User: A phenylalanine follows a proline in a long loop of my target, a DUF4258 domain-containing protein from Alicyclobacillus. How does my 70-residue minibinder meet it?

Target: MLDDGWTDLNHGRSFEEVWEDLQQALVRHLGLGYISRSKHAVLQMTARNIDFADIQYVVENNLPDEMYRPNEYPYGEQPFSNLDPVFSITGQDKKGRWITVAVVVRIRYGRLHFGIITAIAPVSPKSRHRNVKHAAQVAL

Starting binder: MSERIEELLEELAEYLSESEQDLVRRVVEKMQRRGFSDEQIEDMLEEILYAARQGNFDEYEESFRRFLRQ

Folding the sequences together gives this model.
């Protein structure tokens, strides 16, 4: 699952080393509200009543289930147009609801920038694969 | 190609012109050549179907044509 398309992000570190830093930074950015959202993600979060705290809990407690290289993210309003890697994380929020979030990660001059490009609530409490499939069945 | 992918393409045909249907089919074929799983393709097609039912397929065309050129 975790493809080593990390070279530009990792600077020679292992995935585990990079993700620990990315996870901590993403949790901090979510808590401070220093995270962008695509128009699509805003609509999804509103329609499903998903807030940053829900996403923070999911990110804090789960490893990514998918990583997409630049130009390979096939979902959202502008598919295949991500210039930077996208990480998909699926987990349960505090209420036990399954949430899948896709986050683009940019590193520029040592600064991390995160953007939420997908936020969905699969109806099935099943594995990551089933959650991805069921996410497409939920009204956007 | 899975049966579900074919079903989704058939559902899309109700909302898309012949040229739009060809565009989507070519995107699917390229995704297959690039190694995307059937499940990933199905998830994309379900999002496209939802958008097409809302009359919003045109928002995807440039991104799809760009993908085909890569």

Model: That residue is Phe80, and the binder's Val27, Met31, Phe64 and Phe67 gather around it. Other binder side chains reach Pro74, Tyr75 and Pro79 in the same target loop. All structures and binding effects here are computed, with no experimental measurements behind them.

User: What does F36A/R66F do? The binder's Phe36 rests on target Glu72 and Pro74, while its Arg66 only grazes Pro79 and Ser81.

Model: Predicted binding is far weaker, and no reliable pose emerges. Alanine probably leaves Pro74 poorly covered, though the phenylalanine at 66 may also contribute. The starting design remains the incumbent.

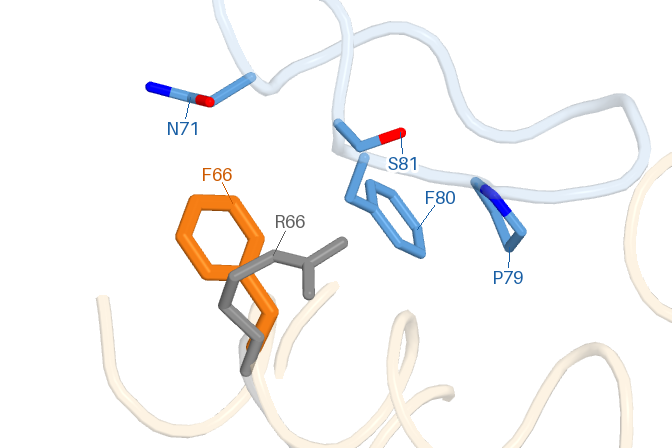
R66F overlaid on the earlier pose near Pro79, Phe80 and Ser81, with the old side chain gray, the new one orange and target residues blue. Dashes in these pictures mark polar contacts in a single prediction; the text goes by what most predictions agree on, which may be fewer bonds.

User: And F36H/E39D? It replaces the same ring, plus binder Glu39, which has no consistent contact.

Model: This variant is predicted to bind more weakly and is dropped. Its placement is uncertain, but a smaller, more polar ring may suit the target's proline less well.

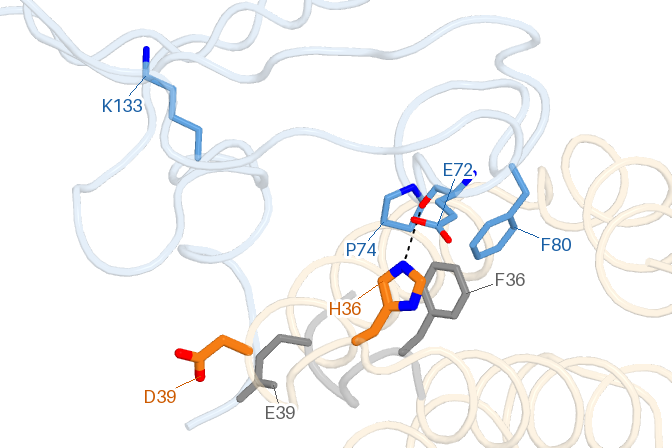
F36H/E39D with target Glu72, Pro74, Phe80 and Lys133.

User: In Q40V/F67I, binder Gln40 starts out brushing target Glu66, Tyr68 and Tyr75, and Phe67 lies against Phe80. What happens?

Model: Predicted binding becomes much weaker, with no dependable pose, so neither mutation stays. Branched isoleucine may be a poor substitute for a flat ring against Phe80, although the pair cannot be separated.

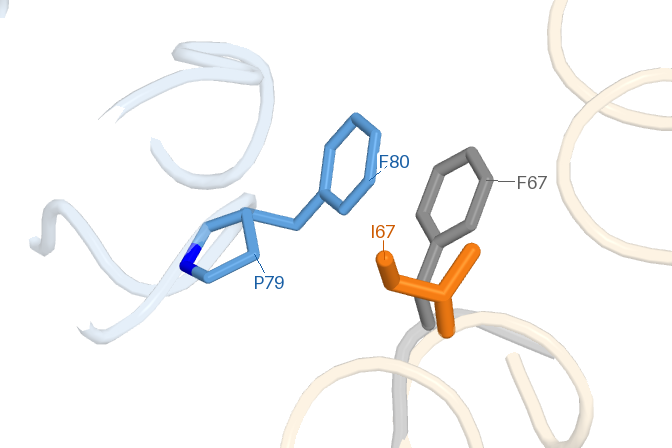
F67I overlaid on the earlier pose beside target Pro79 and Phe80.

User: How about D43S/Y60F? Binder Asp43 touches target Tyr75, and Tyr60 touches Pro79.

Model: Predicted binding is about the same, and the incumbent stands. Serine and phenylalanine keep those respective contacts, suggesting that neither the carboxylate nor the tyrosine hydroxyl is essential here.

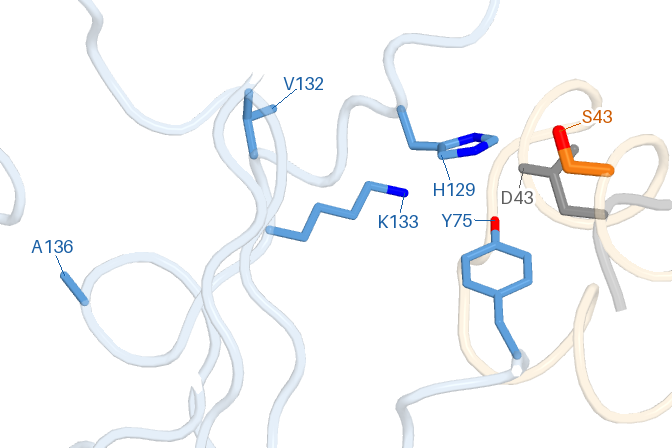
D43S with target Tyr75, His129 and Lys133.

User: Binder Met31 sits against target Pro74 and Phe80. What comes of M31K?

Model: This mutation alone makes predicted binding far weaker and is rejected. The model cannot place the binder confidently. Lysine is flexible like methionine, but burying its charge between two nonpolar rings would probably be costly.

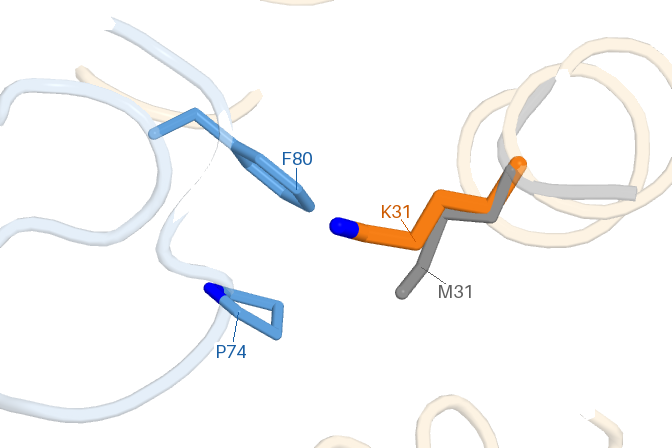
M31K overlaid on the earlier pose with target Pro74 and Phe80.

User: What about F36Y/E39H, again changing the ring on target Glu72 and Pro74 and the uninvolved Glu39?

Model: Predicted binding is stronger, and this variant becomes the incumbent. Tyr36 lies on Pro74 and Phe80 and hydrogen-bonds to the Glu72 backbone, while His39 just brushes target Arg130. Binder Gln40 and Arg66 gain hydrogen bonds to Tyr68 and Ser81, respectively. Keeping the ring while adding a hydroxyl plausibly helps, though His39 may share the credit.

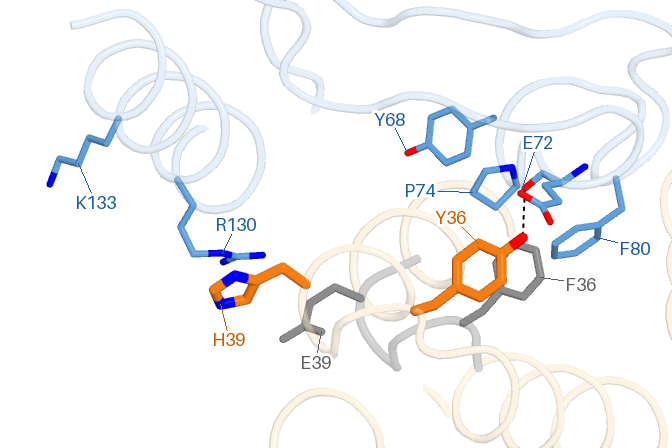
F36Y/E39H with target Tyr68, Glu72, Pro74, Phe80 and Arg130.

User: Binder Asp43 now touches target Tyr75, hydrogen-bonds to Ser127 and forms a salt bridge with Arg130. Phe67 still meets Phe80. How does D43N/F67Y fare?

Model: It gives stronger predicted binding, so both mutations carry forward. The pose shifts: Asn43 hydrogen-bonds to target Glu66, and Tyr67 touches Glu72 as well as Phe80. Binder Arg34 reaches Arg69 and Glu72, while Val27 and Met31 leave Phe80 and Tyr36 loses its bond to the Glu72 backbone. A neutral amide may suit acidic Glu66, but with so much moving, neither mutation can be singled out.

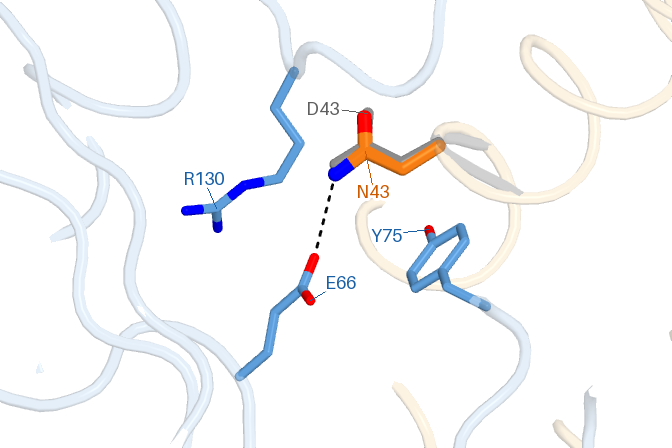
D43N with target Glu66, Tyr75 and Arg130, the old binder overlaid on the new pose.

User: In that incumbent, His39 rests on target His134 and Asn43 bonds to Glu66. What does H39S/N43S change?

Model: Predicted binding hardly moves, and the variant is not kept. Ser39 grazes target Arg128, and Ser43 makes only glancing contacts, including Glu66 and Tyr75. Both original contacts therefore seem dispensable.

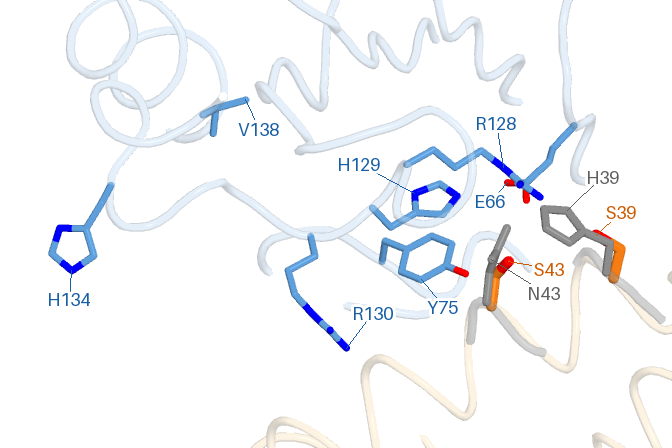
H39S/N43S with target Glu66, Tyr75, Arg128 and His134.

User: And M44F? Binder Met44 touches target Pro74 and has a backbone hydrogen bond with Tyr75.

Model: The prediction is for similar binding, so methionine stays. Phe44 retains both interactions and adds Phe80, while binder Glu47 loses its packing against Arg128. There appears to be room for a ring, with no net benefit.

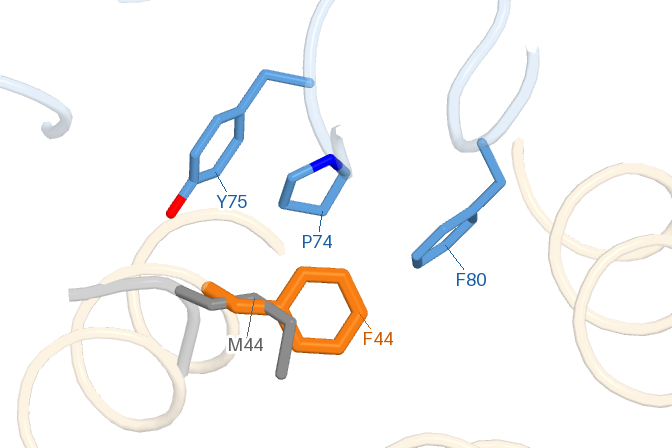
M44F with target Pro74, Tyr75 and Phe80.

User: Neither Tyr50 nor Tyr60 of the binder has a steady target contact at this point. What does Y50H/Y60M do?

Model: Predicted binding is much weaker, no trustworthy pose is found, and the incumbent holds. The contacts do not explain this; an effect on the binder's own helix packing is one possibility.

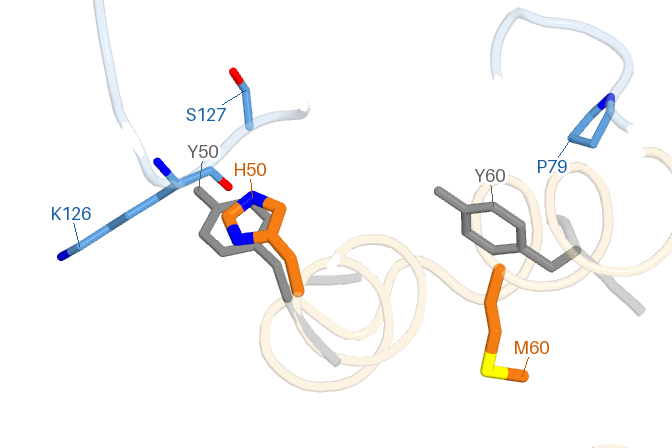
Y50H/Y60M overlaid on the earlier pose with target Pro79, Lys126 and Ser127.

User: Binder Glu47 touches target Tyr75 and Arg128 and bonds to the Arg128 backbone. Ser63 sits on Pro79. What about E47T/S63P?

Model: The pair is discarded, with far weaker predicted binding and no reliable pose. Proline lacks the backbone NH a helix relies on and may distort the fourth helix. Threonine's shorter reach could also matter.

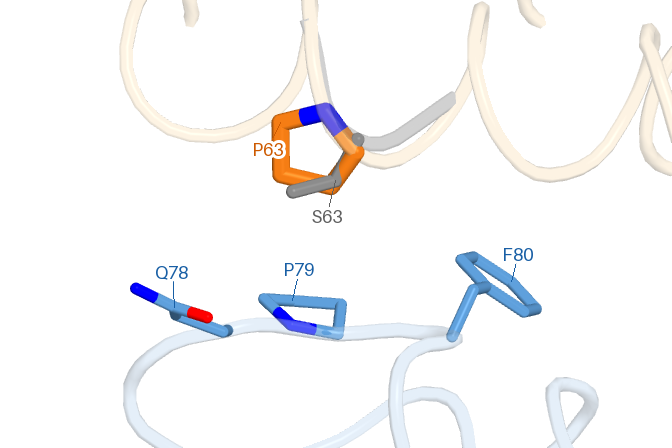
S63P overlaid on the earlier pose with target Gln78, Pro79 and Phe80.

User: Q40V/N43D changes two binder residues that both contact target Glu66. How does it compare?

Model: Predicted binding is essentially level, so the incumbent stays. Val40 touches Glu66 and Tyr68 and makes a backbone hydrogen bond with Tyr75, while Asp43 meets Tyr75 and His129. Valine's being tolerated here hints that F67I was the trouble in Q40V/F67I, although the surrounding design differs.

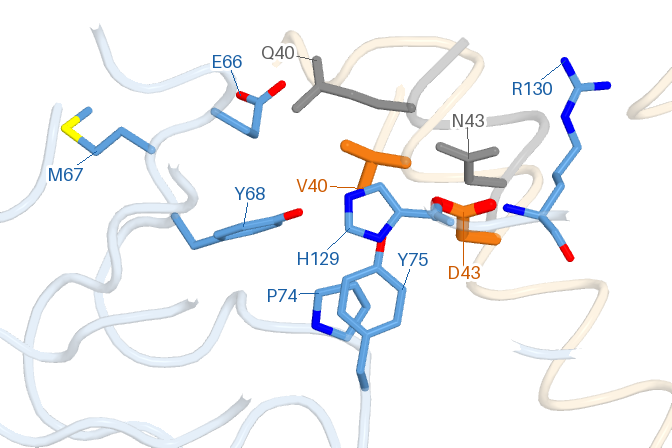
Q40V/N43D with target Glu66, Tyr68, Tyr75 and His129.

User: What if E47L alone replaces the glutamate against target Tyr75 and Arg128?

Model: Weaker binding is predicted, and Glu47 is retained. Leucine still touches Tyr75, but its side chain cannot hydrogen-bond. Binder Arg4 also comes close to the like-charged target Arg130. Position 47 probably prefers a long polar group.

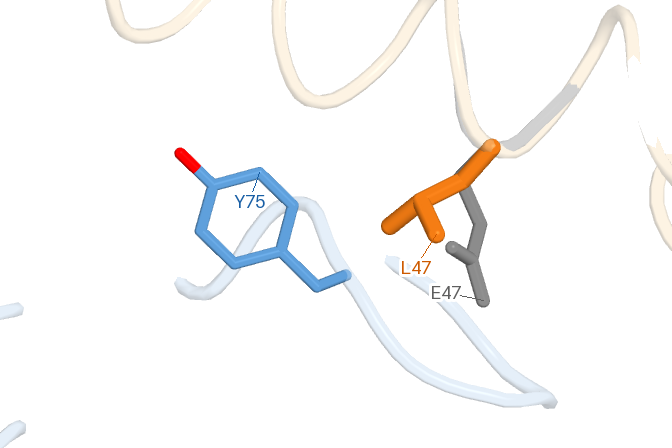
E47L beside target Tyr75, the old binder overlaid on the new pose.

User: Binder Phe64 is another ring against target Phe80. What does F64Y bring?

Model: There is no real change in predicted binding, and it is not adopted. The pose shifts, with Tyr64 touching Pro79 and Phe80. Its hydroxyl finds no target partner, so the ring probably does the work either way.

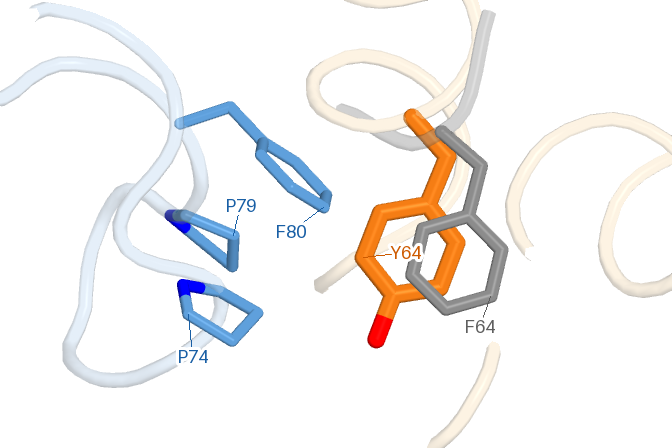
F64Y with target Pro74, Pro79 and Phe80.

User: And R34Q/E47Q? Binder Arg34 forms a salt bridge with target Glu72 and a backbone hydrogen bond with Arg69, despite their like charges. Glu47 still meets Tyr75 and Arg128.

Model: Predicted binding is weaker, leaving the incumbent in place. In a shifted pose, Gln34 has no lasting contact, and binder Tyr36 loses its Tyr68 and Arg69 contacts. Gln47 touches Tyr75 and bonds to the Gly76 backbone. The lost salt bridge is a plausible cause, but removing the charge at 47 may matter too.

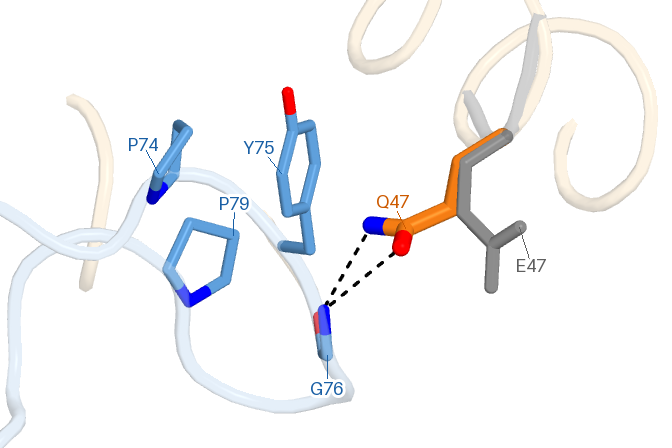
E47Q with target Tyr75, Gly76 and Pro79, the old binder overlaid on the new pose.

User: What about Y60R, where the binder's tyrosine has no steady contact?

Model: Predicted binding is stronger, making this the new incumbent. Arg60 lies along target Pro79 and hydrogen-bonds to the Gly76 backbone, while binder Val27 and Met31 return to Phe80. Some contacts go, including Glu47 against Arg128. Arginine's long stem and hydrogen-bonding tip probably let it both cover the proline and reach the backbone.

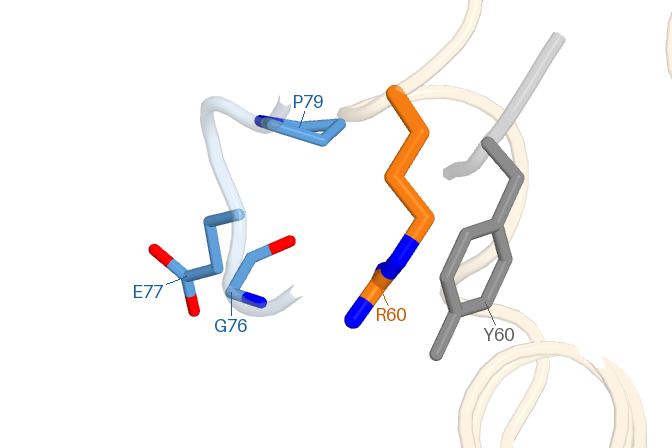
Y60R with target Gly76, Glu77 and Pro79.

User: Which design is best overall, and what does this target want?

Model: The best carries F36Y/E39H/D43N/Y60R/F67Y. Its predicted binding is far stronger than the starting design's, and its interface is modelled with confidence.

Final binder: MSERIEELLEELAEYLSESEQDLVRRVVEKMQRRGYSDHQIENMLEEILYAARQGNFDEREESFRRYLRQ

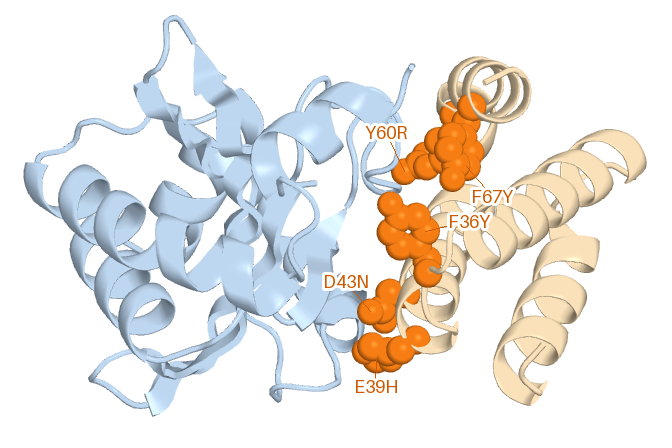
The whole final complex, with the target pale blue, the binder pale orange and side chains that differ from the start as orange spheres.

The predictions favor nonpolar cover for target Pro74, Pro79 and Phe80, supplied by binder Val27, Met31, Met44 and aromatic rings at 64 and 67. Around that patch, they favor side chains that both pack and hydrogen-bond: Tyr36 and Arg34 toward target Arg69 and Glu72, and Glu47 and Arg60 toward the Gly76 backbone. Binder positions 39, 40 and 43 look more forgiving, and extra bulk at 44 or a hydroxyl at 64 adds little.

The clearest things to avoid are lysine at 31 and leucine at 47. Paired mutations also argue, less directly, against a smaller side chain at 36, isoleucine at 67, proline at 63, losing Arg34, and assuming that a residue away from the target, such as Tyr50, is free to change.